Minibinder design against a gastropod ferroxidase

Target, ferroxidase from Gastropoda: MELHTASKKQLTPSPQSVISAEEYENLVADTLVSLAECFEDLPEKINCSKDYDVTYHDGVLTISLGGSLGTYVINKQSPNRQIWLSSPKSGPKRYDYEDGRWIYHRGREGLHSLLEKELSEILQTPINLSSCFCYS

Starting binder: MKLKFKDKDGKEYEIEAEFNPDIEESLATPKPIDGAEVVVRFFKSEDLDEEDVWFVQILLIKDGKVSINNKLMREEELQ

Predicted complex (target, then binder):
Amino acid sequence: MELHTASKKQLTPSPQSVISAEEYENLVADTLVSLAECFEDLPEKINCSKDYDVTYHDGVLTISLGGSLGTYVINKQSPNRQIWLSSPKSGPKRYDYEDGRWIYHRGREGLHSLLEKELSEILQTPINLSSCFCYS
Amino acid sequence: MKLKFKDKDGKEYEIEAEFNPDIEESLATPKPIDGAEVVVRFFKSEDLDEEDVWFVQILLIKDGKVSINNKLMREEELQ
């Protein structure tokens, strides 16, 4: 059962800044495509595991780091107008769109900032996502 | 604890996932099943009228495809 009430409770209400469904679908698609492109190109810039693999399908981006390093899953969550993340390092997080950025539902950190921070640590090299759509 | 769900083709699954009620946003990564990687997201409801209710999302990842199953469960069902 899908509960719209539970989904609405996870949204930060902003009556004049709530994006339309059409705006959300465009923003989330551009965000995920640009992240997918960046991570697909990553092995050309740094030494990645032979098992490193990036897939993007049906609004779901997976970044398999290889070995025991885990898999990041980043997907659109249209009922909430959010992006949802599974981080093997820090667990699941939900992101709201705010003024050109995807911001953690329970805090102020951006999606791209968290990815840069965690992946730079895991891969032991600076990871720069500044070319990605909605970078923050 | 055990979670039962179906994929889009109607195939039934049962997985064992760790659940900690003290962590309001948590991830479980049970053993792969039928060659699929499994990720479980647990989100405690923030609705004041829904005490001890959790949104549970199960992701099956196989061959670059992800299927997503959503459940609304009471905490007592997860322990």

All structures and binding outcomes here were predicted by computation, and none was measured in an assay.

Step 1. The binder took three mutations: glutamate 37 to tyrosine, glutamate 50 to tryptophan and leucine 72 to tryptophan. Computed binding went down. Tyr37, on strand 4, traded a hydrogen bond to target Thr71 for simple packing, and Trp72, on strand 6, mostly lost leucine's contact with target Leu3. Trp50 reached the target's N-terminal segment from a loop, apparently without making up the difference. The starting binder remained the working design.

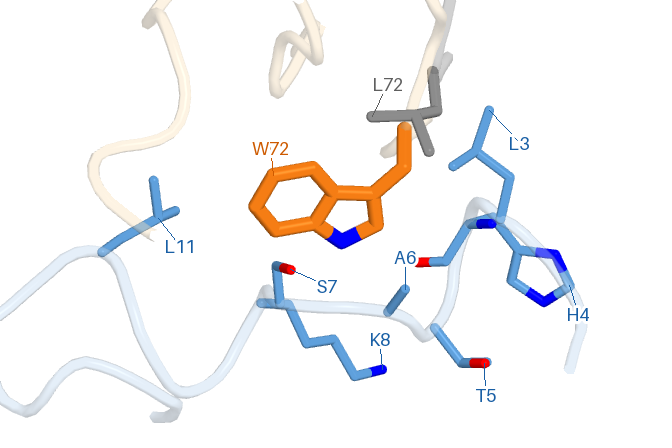
Binder leucine 72 to tryptophan near target Leu3, Ala6 and Ser7, with the old side chain gray, the new one orange and target residues blue. Only one of the repeated predictions is pictured each time, with dashes for its possible hydrogen bonds; a bond that most other predictions lack is treated as absent in the text.

Step 2. Mutating serine 26 to isoleucine, phenylalanine 43 to methionine and glutamate 46 to proline ranked far worse. No reliable complex was predicted. Phe43, on strand 4, had lain against target Trp84, Pro92 and Arg94, while loop residue Glu46 had formed salt bridges with target Arg94 and Arg106. Losing the ring and the charge together may have undermined that patch.

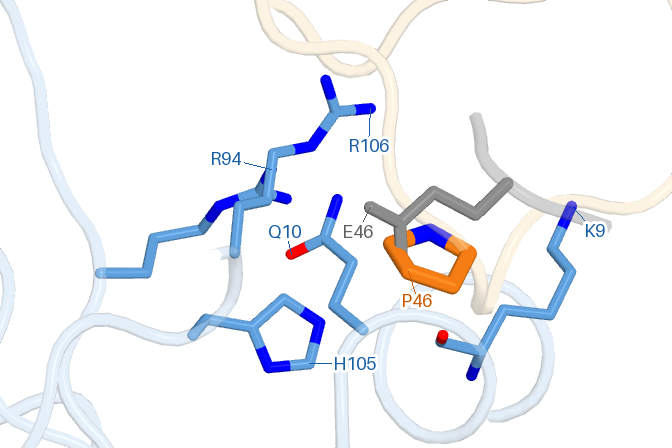
Binder glutamate 46 to proline, laid onto the earlier pose, with target Arg94, His105 and Arg106.

Step 3. Leucine 27 to glycine, glutamate 50 to proline and isoleucine 61 to histidine were predicted to diminish binding sharply. The binder could not be placed with confidence. Leu27, on strand 3, had covered target Ser86, Gly91 and Pro92, which glycine had no side chain to do. The other two positions had made little or no contact.

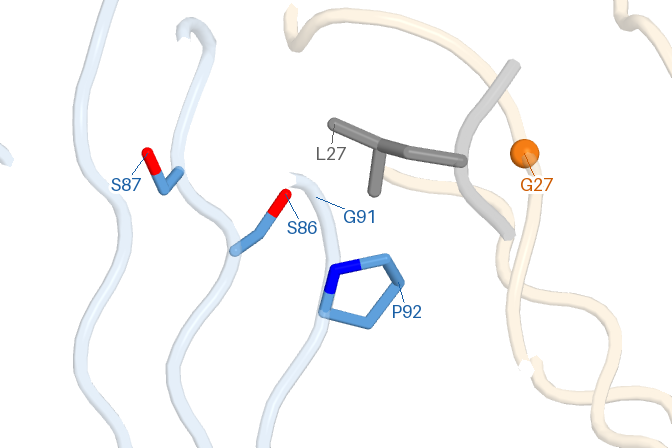
Binder leucine 27 to glycine, with target Ser86, Gly91 and Pro92.

Step 4. With serine 26 to alanine, glutamine 57 to asparagine and asparagine 70 to tyrosine, computed binding fell steeply. The binding mode became uncertain. Of the replaced residues, only Gln57, on strand 5, had been well engaged, hydrogen bonding to target Gln77 and resting on Trp84. The shorter asparagine may have fallen short, though the bulky Tyr70 could also have interfered.

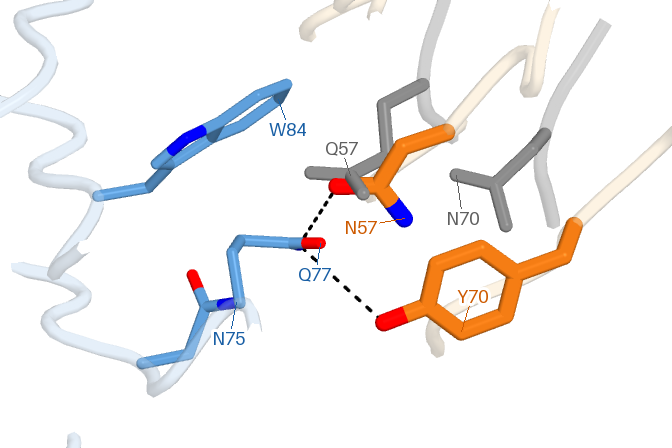
Binder glutamine 57 to asparagine and asparagine 70 to tyrosine, with target Asn75, Gln77 and Trp84.

Step 5. The combination of leucine 27 to tryptophan, glutamate 50 to isoleucine and isoleucine 68 to glycine ranked much worse. It gave no dependable pose. Tryptophan may have been too large for the spot beside target Gly91 and Pro92, and glycine could have loosened binder strand 6, where Ile68 had only grazed the target.

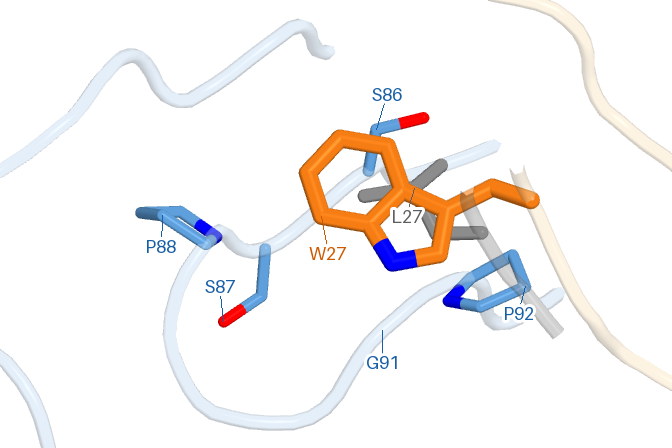
Binder leucine 27 to tryptophan, with target Ser86, Gly91 and Pro92.

Step 6. Glutamate 25 to methionine, glutamine 57 to alanine and isoleucine 68 to threonine lowered computed binding. Glu25, on strand 3, had paired with target Arg94 and Arg106 and hydrogen bonded to Tyr104, whereas uncharged methionine only brushed target Pro92. Ala57 still met target Trp84 but could not bond to Gln77. The binder shifted, and its Leu27 lost its contacts. The starting sequence was still the working design.

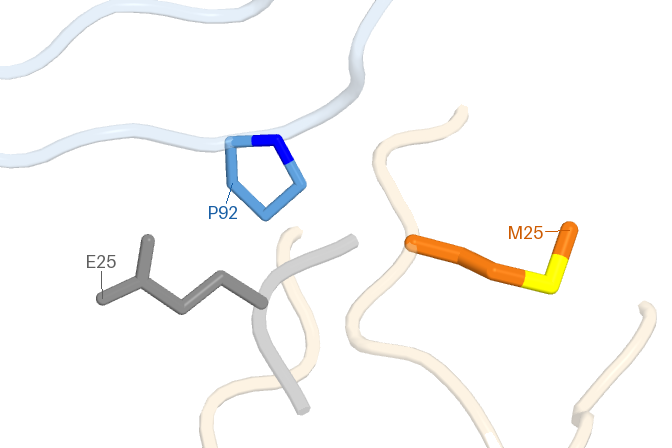
Binder glutamate 25 to methionine near target Pro92, with the old binder laid onto the new pose.

Step 7. Leucine 27 to glutamine, leucine 48 to proline and phenylalanine 55 to glutamate were predicted to boost binding. In a shifted pose, Gln27 still lay against target Gly91 and Pro92, and its amide added hydrogen bonds to Ser86 and the Ser87 backbone. Glu55, on strand 5, kept contact with target Trp84, while loop residue Pro48 stayed clear of the target. The new bonds were a plausible, though not isolated, source of the gain. This became the working design.

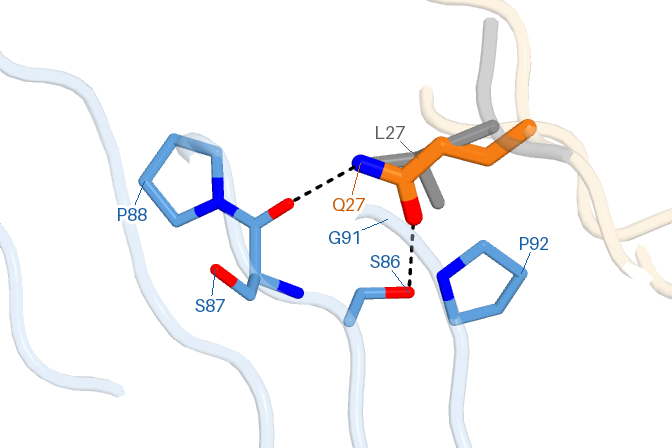
Binder leucine 27 to glutamine, with target Ser86, Ser87, Gly91 and Pro92.

Step 8. Phenylalanine 43 to tyrosine, glutamate 46 to glutamine and glutamate 55 to proline ranked far below the working design. Tyr43 retained the ring's contacts, but neutral Gln46 lost the salt bridge to target Arg94 and the hydrogen bond to His105. Pro55 left target Trp84 and, lacking a backbone amide hydrogen, may have disturbed its own strand.

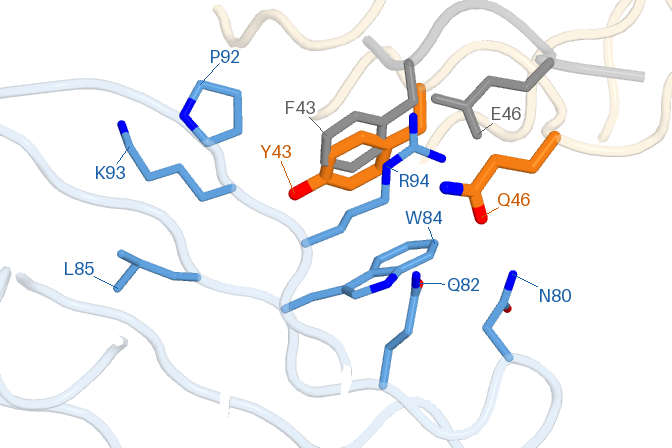
Binder phenylalanine 43 to tyrosine and glutamate 46 to glutamine, with target Trp84, Pro92 and Arg94.

Step 9. After phenylalanine 43 to tyrosine, glutamate 55 to serine and glycine 64 to glutamine, computed binding dropped heavily. Tyr43 again held the same contacts, and Gln64, in a loop, kept a backbone hydrogen bond to target Thr55. The small Ser55 scarcely reached target Trp84, and binder Glu24 lost its packing against target Arg106. These modest changes did not fully explain so large a fall.

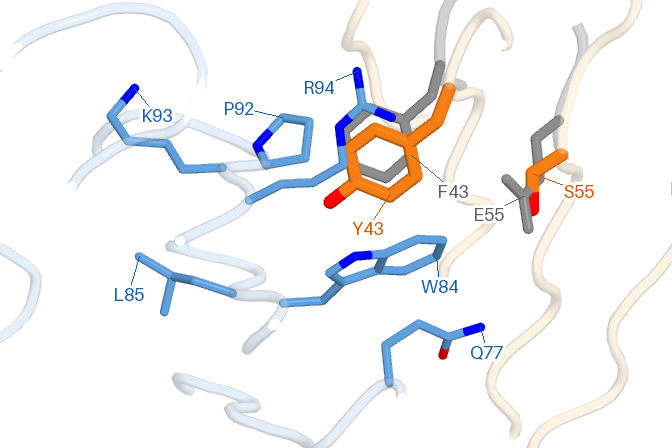
Binder phenylalanine 43 to tyrosine and glutamate 55 to serine, with target Trp84, Pro92 and Arg94.

Step 10. A variant carrying glutamate 24 to lysine, leucine 59 to proline and isoleucine 68 to aspartate ranked far worse. Its placement on the target was unresolved. Loop residue Glu24 had formed a salt bridge with target Arg106, which lysine would be expected to repel. Proline could have broken strand 5 where Leu59 had met target Val73, and aspartate put a charge near target Val60.

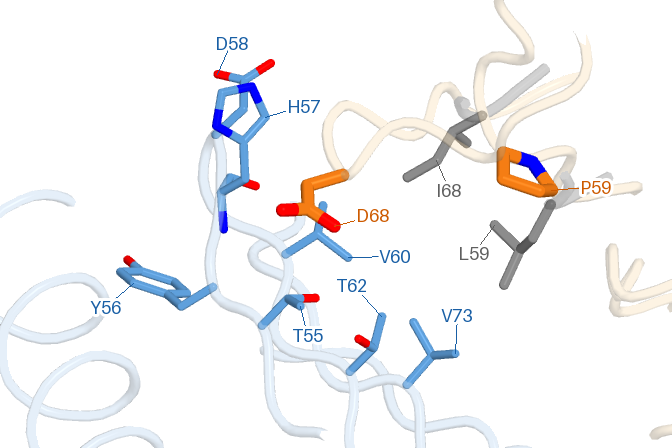
Binder isoleucine 68 to aspartate and leucine 59 to proline, laid onto the earlier pose, with target Val60, Thr62 and Val73.

Step 11. Glutamine 27 to glutamate, phenylalanine 43 to serine and valine 66 to leucine greatly diminished predicted binding. No trustworthy arrangement emerged. Glutamate lacked the hydrogen bond donor that Gln27 had offered near target Ser86 and Ser87, and serine was probably too small to cover target Trp84 and Pro92. Leu66 also added bulk where strand 6 had touched target Val60.

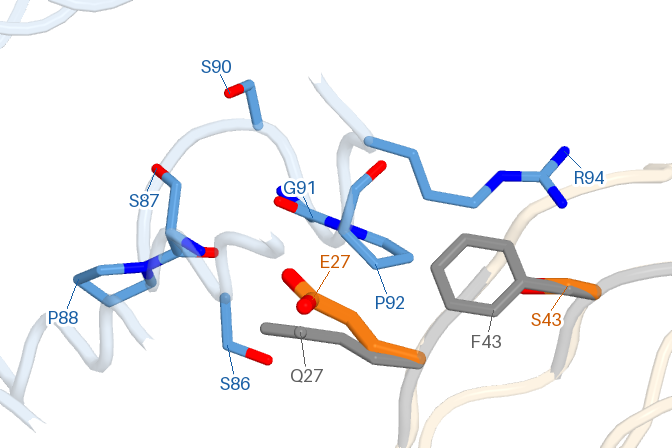
Binder glutamine 27 to glutamate and phenylalanine 43 to serine, laid onto the earlier pose, with target Ser86, Pro92 and Arg94.

Step 12. Computed binding went far down with glutamine 27 to methionine, glutamine 57 to tyrosine and glycine 64 to asparagine. The complex could not be modelled reliably. Methionine could not reproduce the hydrogen bonds of Gln27, tyrosine may have crowded target Trp84, and asparagine may have altered the loop that had bonded to target Thr55. Their separate effects were unknown.

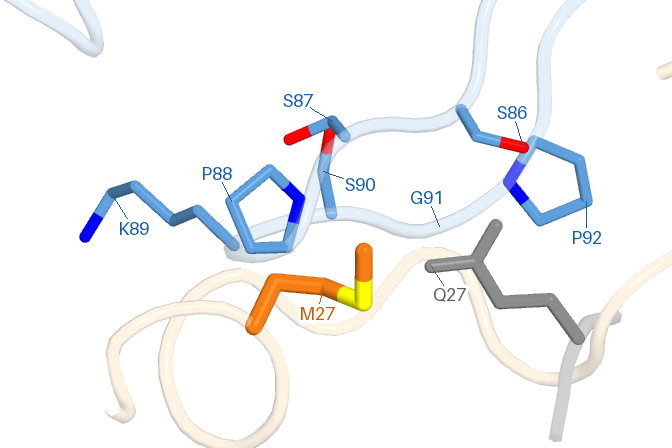
Binder glutamine 27 to methionine, laid onto the earlier pose, with target Ser86, Ser87, Gly91 and Pro92.

Step 13. Arginine 41 to asparagine, leucine 59 to isoleucine and lysine 71 to arginine ranked better. On strand 4, the shorter Asn41 kept a hydrogen bond to target Ser86 and met Pro92, giving up Asn75 and Trp84. Ile59 still touched target Val73, and Arg71 made no lasting contact. Binder Lys44 gained a backbone hydrogen bond to target Arg94, and binder Glu46 a hydrogen bond to target Gln82, although bonds to target Thr55 and Thr71 disappeared. Removing the long arginine may have let the strand sit closer. All three mutations entered the working design.

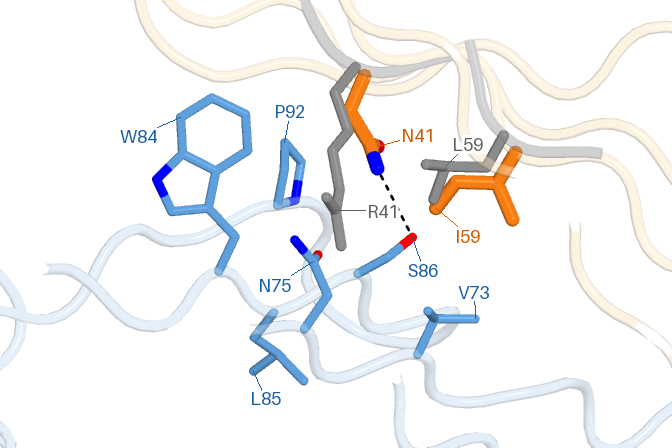
Binder arginine 41 to asparagine and leucine 59 to isoleucine, with target Val73, Trp84, Ser86 and Pro92.

Step 14. Glutamate 24 to tyrosine, phenylalanine 42 to leucine and isoleucine 59 to leucine were predicted to diminish binding. Tyr24 hydrogen bonded to target Arg106 but could not form a salt bridge. The pose moved, and binder Glu25 no longer lay against that arginine. Contacts at binder positions 42 and 59 were unchanged, which suggested that the lost charge mattered.

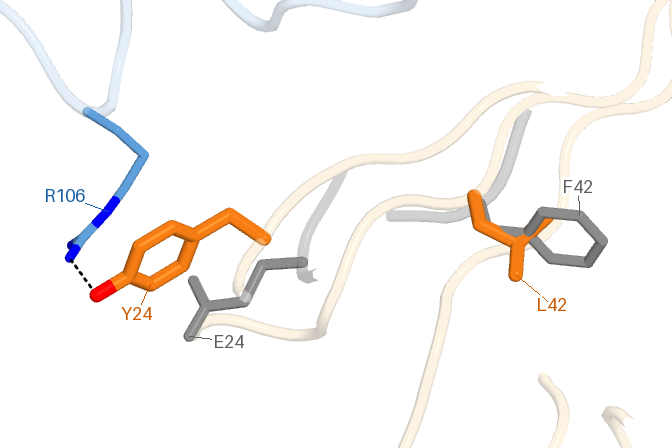
Binder glutamate 24 to tyrosine and phenylalanine 42 to leucine, with target Arg106.

Step 15. Glutamine 27 to methionine, phenylalanine 43 to leucine and glutamate 46 to threonine left computed binding about level. Met27 replaced the hydrogen bond to target Ser86 with packing, and Leu43 still covered target Trp84, Pro92 and Arg94. Thr46 gave up the salt bridge and hydrogen bonds of Glu46 but also removed a negative charge near target Asp96, perhaps offsetting the loss. Met27 alone was therefore an unlikely explanation for step 12. The working design was retained.

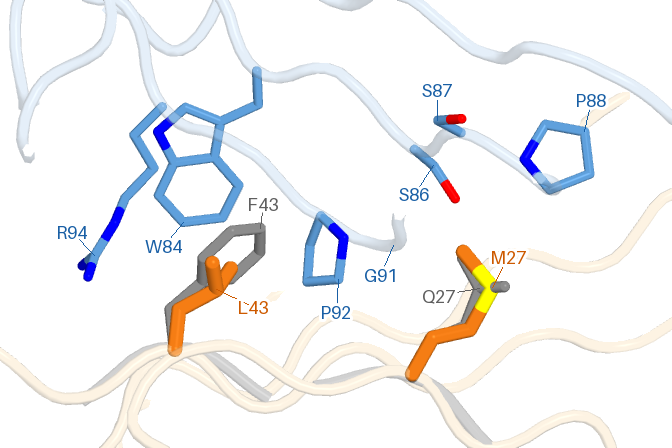
Binder glutamine 27 to methionine and phenylalanine 43 to leucine, with target Trp84, Ser86, Gly91 and Pro92.

Step 16. The variant with glutamate 46 to proline, glutamate 55 to phenylalanine and isoleucine 59 to alanine ranked much worse. Pro46 hardly reached target Arg94, Phe55 kept target Trp84 but lost glutamate's hydrogen bond to Asn80, and Ala59 no longer met target Val73. Since threonine had been tolerated at position 46, proline's rigidity or the losses on strand 5 seemed likelier causes than the missing charge.

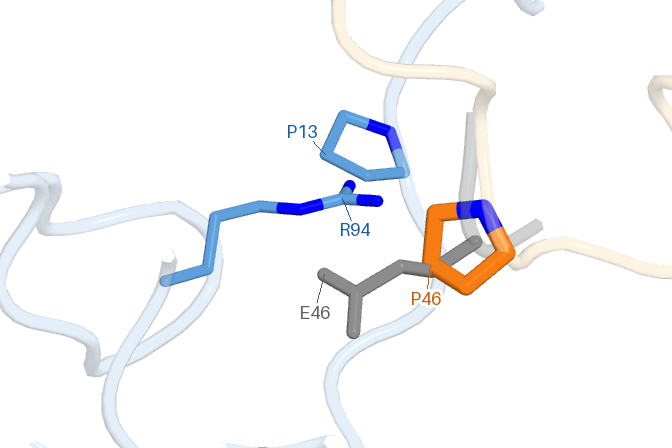
Binder glutamate 46 to proline near target Arg94, with the old binder laid onto the new pose.

Step 17. Glutamate 25 to glutamine, serine 26 to isoleucine and phenylalanine 43 to glutamine caused a large drop in computed binding. Gln25 still hydrogen bonded to target Tyr104 but lost the salt bridge to Arg94. Polar Gln43 kept only target Pro92, and Ile26 remained peripheral. In the shifted pose, binder Glu46 and Glu55 found salt bridges to target arginines, which apparently did not compensate.

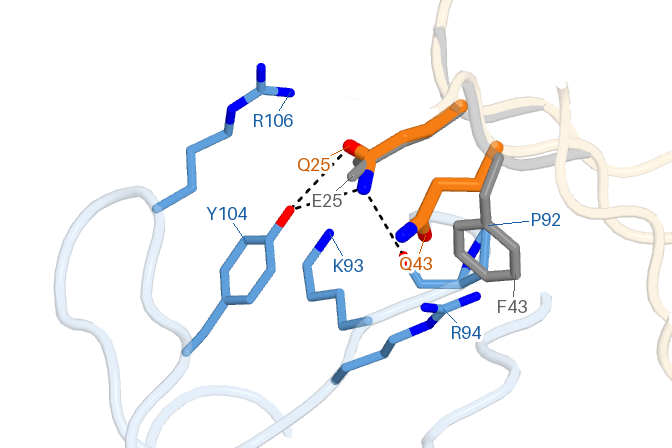
Binder glutamate 25 to glutamine and phenylalanine 43 to glutamine, with target Pro92, Arg94 and Tyr104 and the old binder laid onto the new pose.

Step 18. Lysine 8 to leucine, glutamate 37 to isoleucine and isoleucine 61 to methionine ranked far worse. No convincing pose was found. Ile61, on strand 5, had rested against target Thr71, Glu37 had only skimmed it, and loop residue Lys8 had made no persistent contact. Such light contacts left the result largely unexplained.

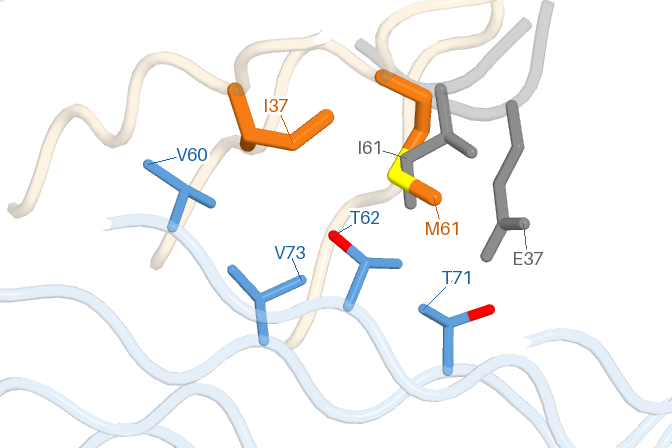
Binder isoleucine 61 to methionine and glutamate 37 to isoleucine, with target Thr62, Thr71 and Val73.

The best design came from step 13. It ranked better than the start, had a confidently predicted interface, and carried Gln27, Asn41, Pro48, Glu55, Ile59 and Arg71.

Final binder: MKLKFKDKDGKEYEIEAEFNPDIEESQATPKPIDGAEVVVNFFKSEDPDEEDVWEVQIILIKDGKVSINNRLMREEELQ

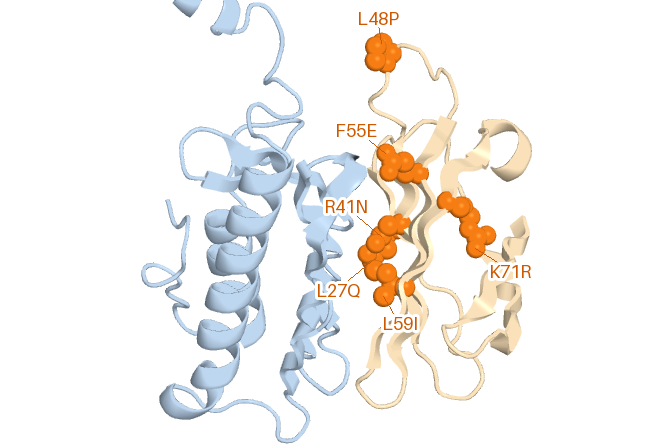
The whole final complex, with the target pale blue, the binder pale orange and side chains that differ from the start as orange spheres.

Because mutations always came in threes, the preferences of single positions remained inferences. The predictions favored acidic residues at binder positions 24 and 25, facing target Arg106 and Arg94, and a sizeable hydrophobic side chain at 43, phenylalanine or possibly leucine, across target Trp84 and Pro92. Near target Ser86 they favored glutamine at 27, with methionine tolerated in one setting, and asparagine at 41.

On binder strand 5, the favored design set Glu55 and Gln57 against target Trp84, with hydrogen bonds to target Asn80 and Asn75 respectively. Its branched hydrophobic residues at 59, 61, 66 and 68 covered target Val73, Thr71 and Val60. Binder Glu46 was well connected but appeared replaceable.

The predictions disfavored variants that removed the charge at binder position 24 or 25, put a polar residue at 43, or placed glycine or tryptophan at 27. They also disfavored those that shortened the side chains at 55, 57 or 59, or introduced proline at 46 or within strand 5.